The target is the DUF1508 domain-containing protein from Sporomusaceae, and its sequence is MWELFDGDGFEEVYLTSGEWDVSTGKHRLKIRIVADRNNKHYYSISANHNERAPMQVSRRGYQSAEQALEQAVREIKLQYK
The starting binder, the first "parent" against which mutants are compared, is MNYPLIIDMDIEVPPELYRALERALRRARTLEDMIRVAIRFLRRVARATGLDLVYSAVLTPDGIRIIVRRRRRRRHQ

A model of the two together, with the target as the first chain:
């Protein structure tokens, strides 16, 4: 599957493994967990609205989707009270 | 075609390339087939327009979304 994207200008290829809609009462957020070809997992947190930019993922990759999700939740608790 | 294919691009494409894409998608039987068809289409778009294109892809179990951008020229110092 990943090999299909080799050699053709594909700079970022992710497989989505999970999405969650989360409400904090003050914010409506979407968490997306994705994986790259090296089995590193990343999270993306979108605060509501019509985002049209490329998906922005966490700077750090994690060993598992669960670890990435745990970090996404921790970030939400710190930044979106 | 049984799988959603979404290609986000703001590029004027010759109509014959869209027709060729549609014909090829009717023959695609798997997600992998559809991805191969999409990549061929993007190669043809790049060739027809002369643009230097780059892509980002996000796959789901059901389909794929591809964002097409023009490569930014590197500054030489």
């Amino acid at each position: 599957m990943w090999e299909l994207f080799d050699g053709d200008g594909f700079e970022e290829v992710y497989l989505t493994s999970g999405e969650w809609d989360v409400s904090t009462g003050k914010h409506r957020l979407k968490i997306r967990i994705v994986a790259d070809r090296n089995n590193k997992h990343y999270y993306s947190i979108s605060a509501n609205h019509n985002e049209r930019a490329p998906m922005q993922v966490s700077r750090r990759g994690y060993q598992s989707a669960e670890q990435a999700l745990e970090q996404a939740v921790r970030e939400i608790k710190l930044q979106y009270k | 075609m049984n799988y959603p294919l979404i290609i986000d691009m703001d590029i004027e494409v010759p109509p014959e390339l869209y027709r060729a894409l549609e014909r090829a998608l009717r023959r695609a039987r798997t997600l992998e087939d559809m991805i191969r068809v999409a990549i061929r289409f993007l190669r043809r778009v790049a060739r027809a327009t002369g643009l230097d294109l780059v892509y980002s892809a996000v796959l789901t179990p059901d389909g794929i979304r591809i964002i097409v951008r023009r490569r930014r020229r590197r500054r030489h110092q």
Every structure, contact and change in binding described here comes from a structure prediction model; nothing has been measured in an assay.

The first mutant pairs Arg43 to His with Leu59 to Tyr. Predicted consequence: weakened binding, so the parent stays. In the parent, Arg43 on the binder's second helix forms a salt bridge with the target's Asp8; His43 still touches Asp8 but without that bridge. Leu59, on the second strand, sits against the target's Met1, Phe5 and Leu15. Tyr59 reaches those plus Trp2, Val13 and Tyr14, yet its backbone loses a hydrogen bond to Thr16, and the binder's Ser56 loses one to Glu12. One possible reason is that the large ring fits poorly; the two substitutions can't be separated.

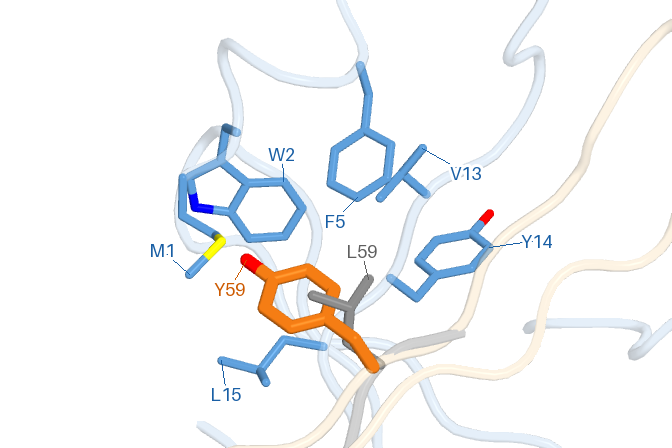
Leu59 to Tyr, with the old side chain in gray, the new one in orange and the target's Met1, Trp2, Phe5, Val13, Tyr14 and Leu15 in blue. Here and below, any dashes link polar atoms that lie close in one sampled model; a bond that most other predictions lack is treated as absent in the text.

The next mutant carries Ile35 to Glu, Val58 to Ala and Ile66 to Met. It is likely to bind the target far less avidly than the parent, which is kept. Ile35, on the second helix, rests on the target's Leu4 and Phe5; Val58, on the second strand, covers Met55; Ile66, on the third strand, covers Phe10. The model finds no reliable way to dock the mutant, so there are no new contacts to read. Glu35 is a plausible culprit, since it would put a negative charge against two greasy side chains, but the three changes came together.

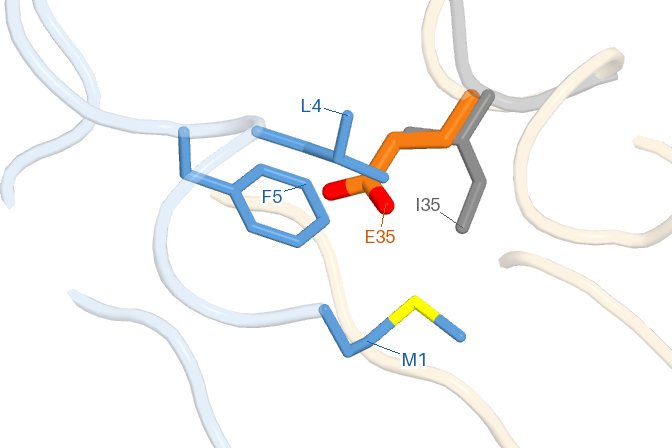
Ile35 to Glu, laid onto the earlier design's pose, near the target's Met1, Leu4 and Phe5.

Now Tyr55 to Asn and Leu59 to Gln, both on the second strand. This variant is predicted to be a much weaker binder than the parent, and is dropped. Tyr55 lies over the target's Asp8, Gly9 and Phe10, while its backbone pairs with Gly9 and Glu11. Leu59 fills the space by Met1, Phe5 and Leu15, its backbone bonded to Tyr14 and Thr16. Both substitutions swap a largely hydrophobic side chain for a polar amide, which probably suits these surfaces badly. The complex is no longer predicted with confidence, so neither loss can be weighed alone.

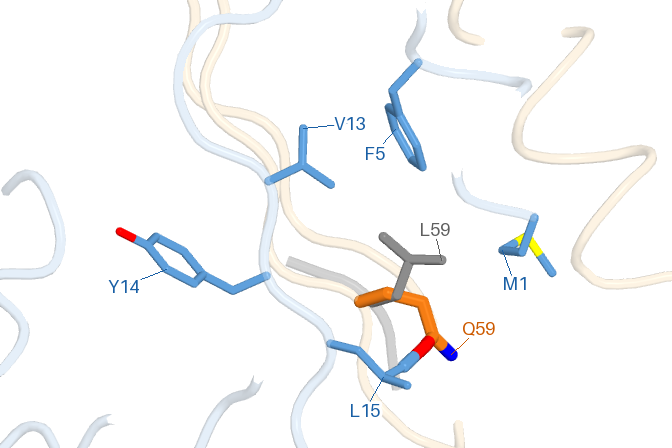
Leu59 to Gln, with the target's Met1, Phe5, Val13, Tyr14 and Leu15.

Ile39 to Val, Ala57 to Gln and Arg71 to Lys are tried together. Entry note: this variant is predicted to bind the target far less tightly than the parent, which remains in place. Ile39, on the second helix, touches the target's Leu4, Phe5 and Phe10. Ala57, on the second strand, nestles against Phe10 and Val13 and pairs its backbone with Glu12 and Tyr14. Arg71, in the loop near the end of the chain, forms a salt bridge with Glu11. With no trustworthy pose for the mutant, the cause is open; Gln57 is the most drastic change, being both larger and more polar than alanine.

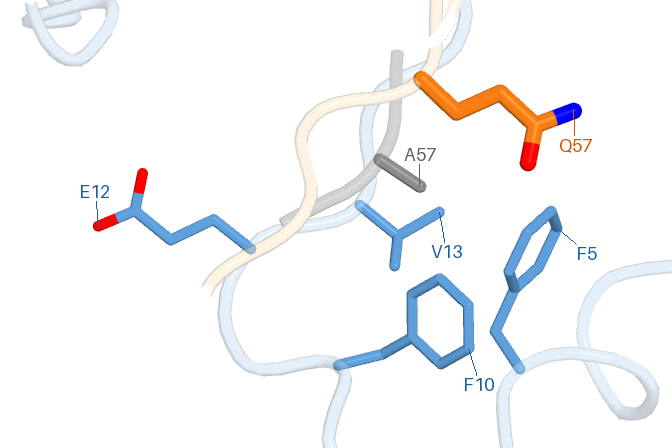
Ala57 to Gln, with the target's Phe5, Phe10, Glu12 and Val13.

Leu42 to Tyr joins Ala57 to Leu. Predicted consequence: severely weakened binding, and the parent is unchanged. Leu42, on the second helix, has only a glancing contact with the target's Phe10, whereas Ala57 sits close to Phe10 and Val13 in the middle of the paired strands. Once again the model cannot settle on a docked arrangement. Leucine is hydrophobic, like its surroundings, so size is the likelier problem at 57, though the bulky Tyr42 could also contribute.

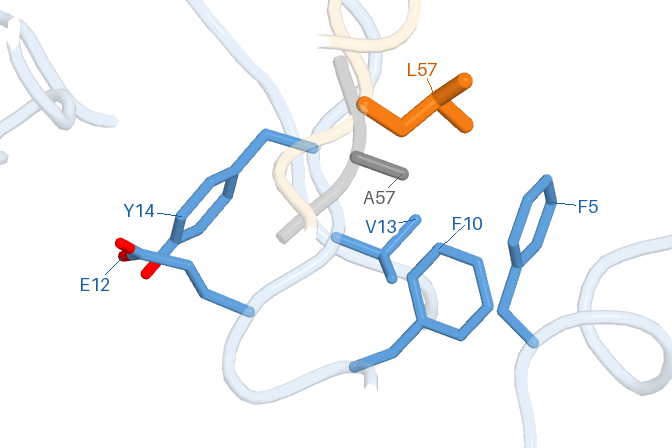
Ala57 to Leu, with the target's Phe5, Phe10, Glu12, Val13 and Tyr14.

Arg43 to Ala and Ser56 to Ala come next. The double mutant is likely to bind the target about as well as the parent, by prediction, and isn't carried forward. Ala43 gives up the salt bridge with the target's Asp8 and touches nothing steadily. Ala56, on the second strand, trades Ser56's hydrogen bond to Glu12 for simple contact with the same residue, and the neighbouring Ala57 gains contact with Phe5. It seems that neither polar link is worth much here, unless one substitution makes up for the other.

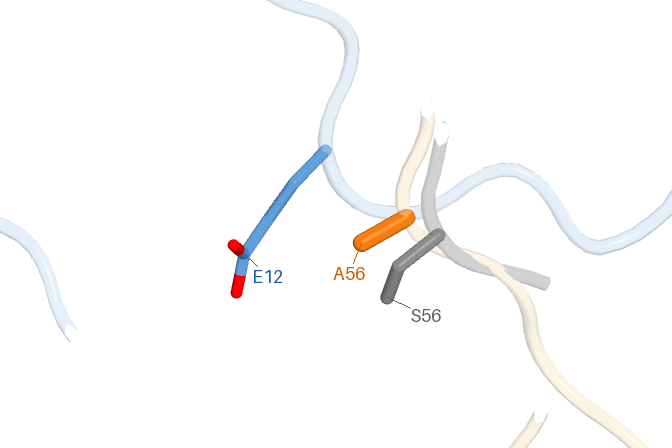
Ser56 to Ala, beside the target's Glu12.

Leu59 to Val is combined with Arg65 to Ala. This variant is predicted to be a stronger binder than the parent, and becomes the new parent. Val59 keeps its contacts with the target's Phe5 and Leu15 and all its backbone hydrogen bonds, giving up only Met1. Arg65, on the third strand, had no steady contact; Ala65 grazes Met55, and nearby Ile67 now packs against that methionine. Ala57 loses Val13. Valine's branched shape suits a strand, and removing a long charged side chain may open the way to Met55, but the gain belongs to the pair.

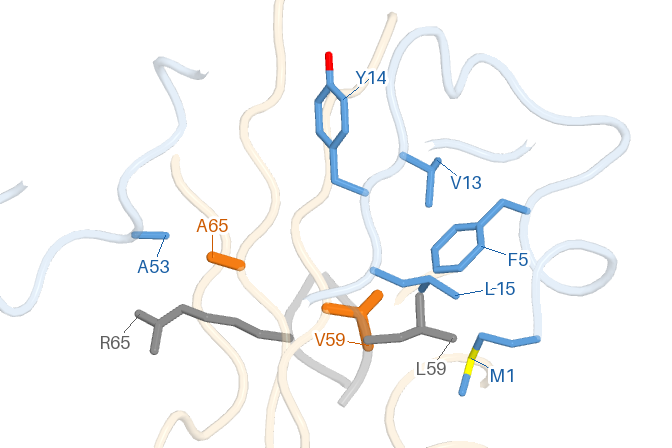
Leu59 to Val and Arg65 to Ala, with the target's Met1, Phe5, Val13, Tyr14, Leu15 and Ala53.

On this parent, Ser56 becomes Lys and Ile67 becomes Glu. Entry note: the variant is predicted to bind the target more tightly than the parent, so both substitutions are kept. Ser56 made one hydrogen bond to the target's Glu12. Lys56 forms a salt bridge with Glu12, lies along Met55 and hydrogen-bonds to Met55's backbone through its side chain. Glu67, on the third strand, still rests on Met55 as Ile67 did. The new pairing of opposite charges at Glu12 is a reasonable explanation, though Glu67 may share in the gain.

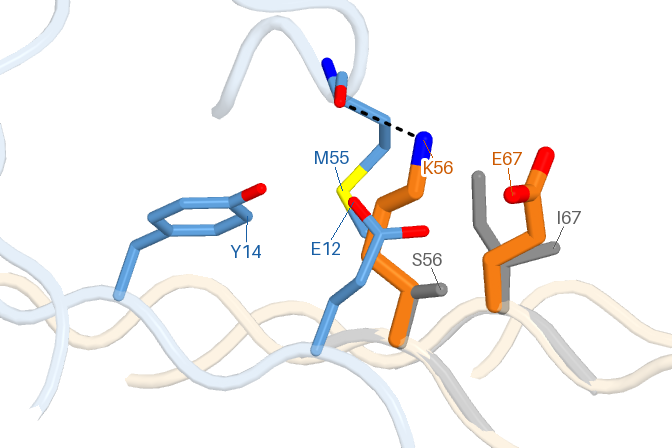
Ser56 to Lys and Ile67 to Glu, with the target's Glu12, Tyr14 and Met55.

Val58 to Ile is tested with His76 to Asn. Predicted consequence: preserved binding, and the parent stays. Val58 covers the target's Tyr14 and Met55 from the second strand, and Ile58 covers the same two. Position 76, in the loop at the end of the chain, has no steady contact either way. The contacts match the outcome: one extra carbon on a hydrophobic side chain changes little here.

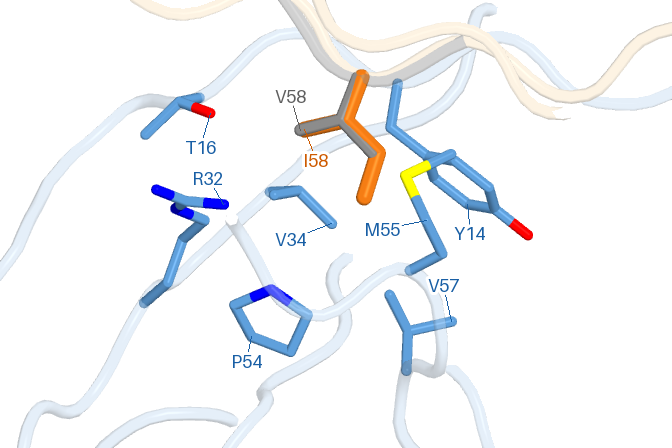
Val58 to Ile, with the target's Tyr14, Thr16, Arg32, Val34, Pro54, Met55 and Val57.

The following mutant has Arg36 to Tyr and Val58 to Lys. It is likely to bind the target far less avidly than the parent, according to the model, and is discarded. Arg36, on the second helix, lies against the target's Leu4; Tyr36 has no steady contact. Lys58 holds on to Met55 and reaches Val34 but loses Tyr14, while Lys56 loses its hydrogen bond to Met55's backbone. A charged group among hydrophobic side chains is a likely cost, but the loss at Leu4 happens at the same time.

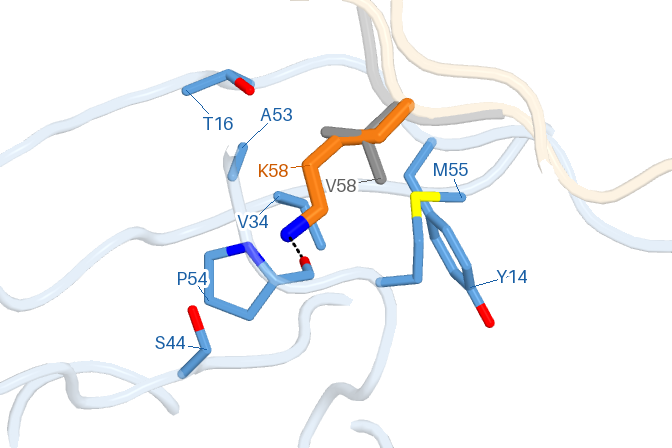
Val58 to Lys, with the target's Tyr14, Thr16, Val34, Ser44, Ala53, Pro54 and Met55.

Val58 to Ala pairs with Glu67 to Asn. This variant is predicted to be a weaker binder than the parent, which holds its place. Ala58 only brushes the target's Tyr14, Thr16 and Pro54, Asn67 drops its contact with Met55, and Lys56 leaves Met55 as well. The binder's Thr60 and Ala65 pick up Thr16 and Ala53. These gains apparently don't make up for the thinner cover over Met55, where alanine is simply too small to replace valine.

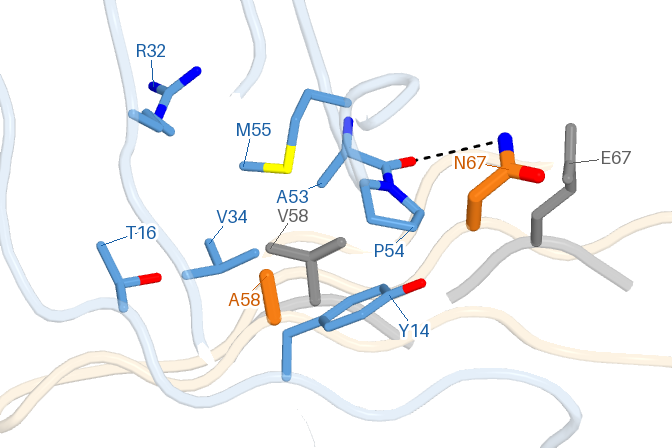
Val58 to Ala and Glu67 to Asn, with the target's Tyr14, Thr16, Arg32, Val34, Ala53, Pro54 and Met55.

Three substitutions arrive together: Asp8 to Phe, Glu32 to Asp and Val58 to Ile. Entry note: this variant is predicted to bind the target more tightly than the parent, and it takes over as parent. The binder's Asp8, on its first strand, touched nothing steadily; Phe8 lies over the target's Glu51, Arg52 and Met55. Asp32, on the second helix, keeps Glu32's contact with Leu4, and Ile58 keeps Tyr14 and Met55. The binder's Asp10 and Glu67 both gain salt bridges with Arg52. Since Ile58 made little difference earlier, the new contacts around Arg52 are the likelier source of the gain, but no mutant isolates them.

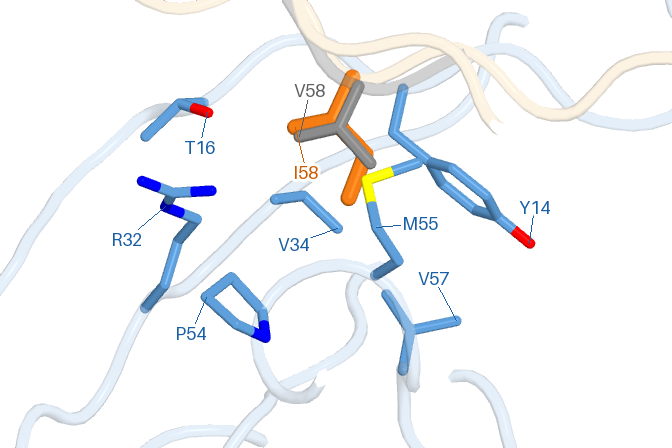
Val58 to Ile, with the target's Tyr14, Thr16, Arg32, Val34, Pro54, Met55 and Val57.

Met34 to Leu and Thr60 to Ser follow. Predicted consequence: binding is preserved, and the parent is retained. Position 34, on the second helix, makes no steady contact before or after. Thr60, near the end of the second strand, brushes the target's Thr16 and Arg32; Ser60 forms a hydrogen bond to Thr16 instead, and Ala57 regains Val13. One more hydrogen bond at the edge appears to add little.

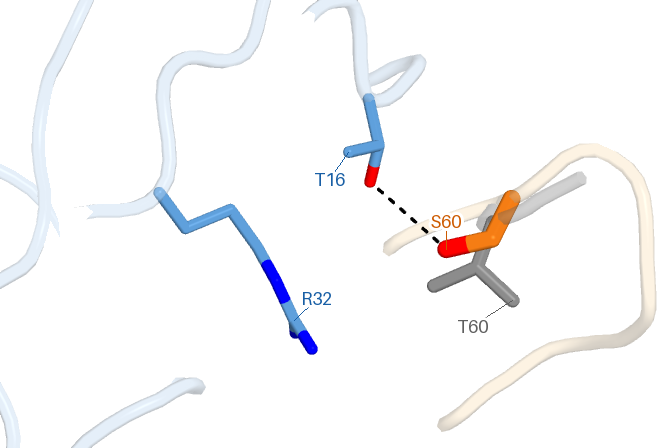
Thr60 to Ser, with the target's Thr16 and Arg32.

Here Thr60 to Ser returns, this time with Arg40 to Glu. The mutant is likely to bind the target about as well as the parent, the model suggests, so nothing is carried forward. Position 40, on the second helix, has no steady contact with either side chain, even though its charge is reversed. Ser60 merely grazes Thr16 here, without the hydrogen bond, and Ile39 gains contact with Leu4. Both sites look tolerant, as expected where contact is slight.

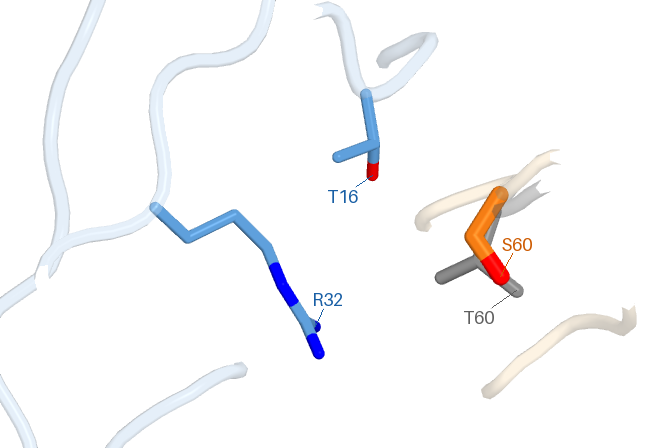
Thr60 to Ser, now alongside Arg40 to Glu, with the target's Thr16 and Arg32.

Val54 to Ile is joined by Glu67 to Trp. This variant is predicted to be a far weaker binder than the parent, and is set aside. Ile54, on the second strand, keeps Val54's contact with the target's Glu11. Trp67 gives up the salt bridge with Arg52, settling on Ala53 and Pro54 with a hydrogen bond to Ala53's backbone. Around it, Phe8 loses Met55, Lys56 loses Tyr14 and Tyr55 loses Asp8. The lost charge pairing and the bulk of tryptophan probably both matter, though Ile54 isn't ruled out.

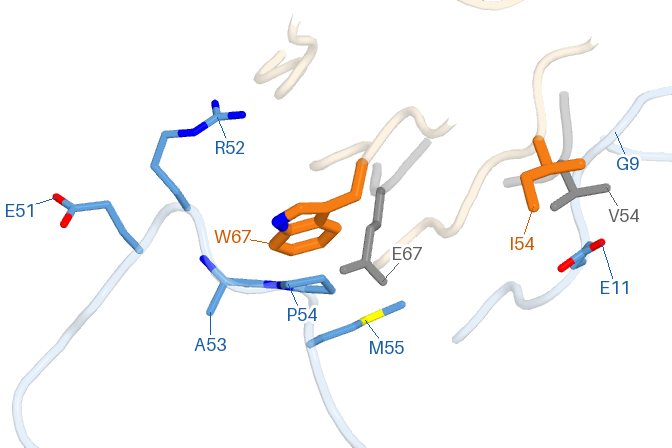
Glu67 to Trp and Val54 to Ile, with the target's Gly9, Glu11, Glu51, Arg52, Ala53, Pro54 and Met55.

Ile35 to Glu reappears, together with Tyr55 to Phe and Val59 to Glu. Entry note: the variant is predicted to bind the target far less tightly than the parent, which stays. Ile35 now touches the target's Met1, Leu4 and Phe5, and Val59 touches Phe5 and Leu15. Two new negative charges would face this hydrophobic cluster, a likely reason why no dependable complex is predicted. Phe55 keeps the aromatic ring and loses only the hydroxyl, but its own effect is hidden by the other two.

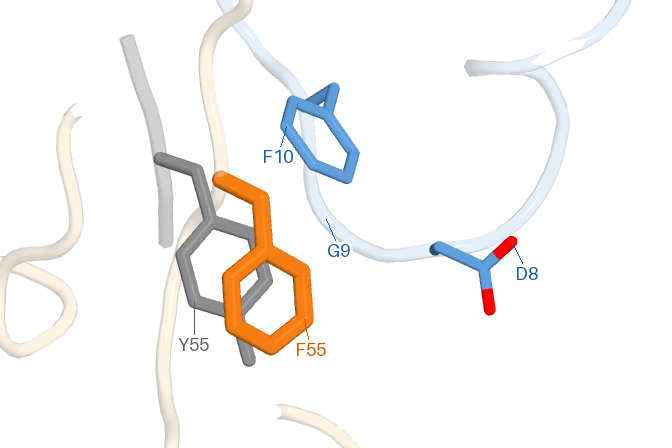
Tyr55 to Phe, laid onto the earlier design's pose, near the target's Asp8, Gly9 and Phe10.

Both substitutions in this mutant are on the second helix: Ile39 to Leu and Arg43 to Phe. Predicted consequence: weakened binding, and no change of parent. Leu39 keeps the target's Phe5 and Phe10 and adds Leu4. Phe43 loses the salt bridge with Asp8 and finds no steady partner. Elsewhere, Asp32 loses Leu4, Tyr55 loses Asp8 and Ile66 loses Phe10. A hydrophobic ring is a poor match for an acidic partner, but the wider losses can't be assigned to either substitution.

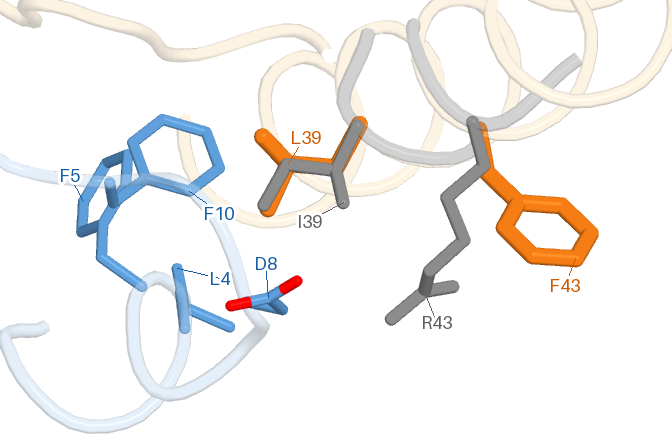
Ile39 to Leu and Arg43 to Phe, with the target's Leu4, Phe5, Asp8 and Phe10.

Phe8 to Gln, Tyr55 to Ile and Ile66 to Val are made together. The triple mutant is likely to bind the target less avidly than the parent, by prediction, and is not kept. Gln8 only skims Ala53 and Met55, and Asp10 loses its salt bridge with Arg52. Ile55 keeps its backbone pairing and its hold on Gly9 and Phe10 but not Asp8. Val66 no longer covers Phe10. Less aromatic and hydrophobic surface is a fair explanation for the set, with no way to rank the three.

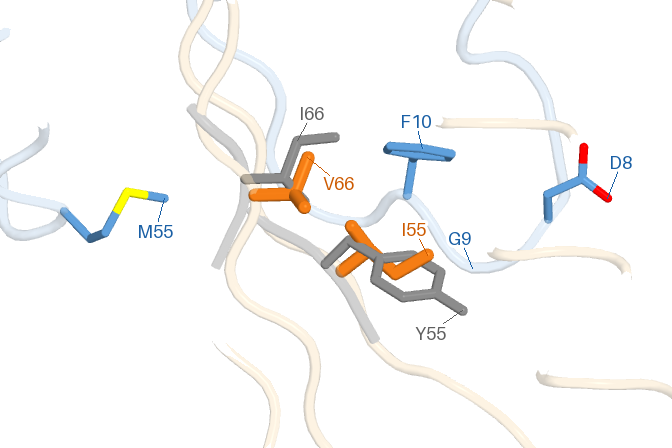
Tyr55 to Ile and Ile66 to Val, with the target's Asp8, Gly9, Phe10 and Met55.

Ile35 to Leu is paired with Arg71 to Tyr. This variant is predicted to be a far weaker binder than the parent, which is unchanged. Leu35 keeps Leu4 and Phe5 but loses Met1. Tyr71 just grazes the target's Glu11, where Arg71 had a salt bridge. Ile39, Val59 and Ile64 all lose contact with Phe5. Losing a positive charge opposite Glu11 should cost something, yet the contacts don't show which substitution loosens the packing around Phe5.

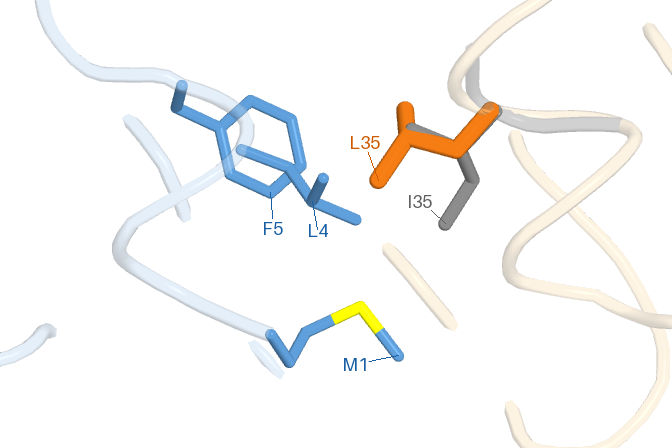
Ile35 to Leu, with the target's Met1, Leu4 and Phe5.

The best design overall is therefore the mutant that brought in Phe8, Asp32 and Ile58, on top of Val59, Ala65, Lys56 and Glu67. It is predicted to bind far more strongly than the starting binder, and its sequence is MNYPLIIFMDIEVPPELYRALERALRRARTLDDMIRVAIRFLRRVARATGLDLVYKAIVTPDGIAIEVRRRRRRRHQ

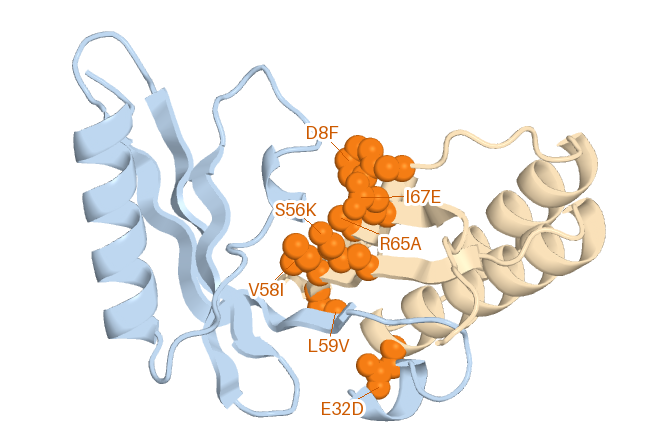
The whole final complex, target in pale blue and binder in pale orange, with the side chains that differ from the start as orange spheres.

What the predictions favor for this target is a hydrophobic core framed by matched charges. Positions 35, 39, 59 and 64 gather around the target's Phe5, with 39, 57 and 66 at Phe10. Isoleucine at 35 and valine at 59 serve well; mutants with glutamate at either, or glutamine at 59, fare badly, always in company with other changes. Position 57 seems to need a small residue, as both larger replacements came with collapse. Position 55 favors tyrosine, though no mutant tests it alone. The backbones of 55, 57 and 59 pair with the target's strand, so side chains there should not disturb that pairing.

Over Tyr14 and Met55, position 58 wants a branched hydrophobic side chain: valine and isoleucine look interchangeable, while alanine and lysine appear only in weaker mutants. Around the rim, charge should answer charge: Lys56 and Arg71 toward Glu11 and Glu12, Asp10 and Glu67 toward Arg52, with an aromatic Phe8 lying across Arg52. Arg43's bridge to Asp8 looks less critical, since a mutant without it held its predicted binding. The things to avoid are charge or amides in the hydrophobic core, bulk at 57 and tryptophan at 67, while positions 34, 40, 60 and 76 appear free to vary in the ways tried.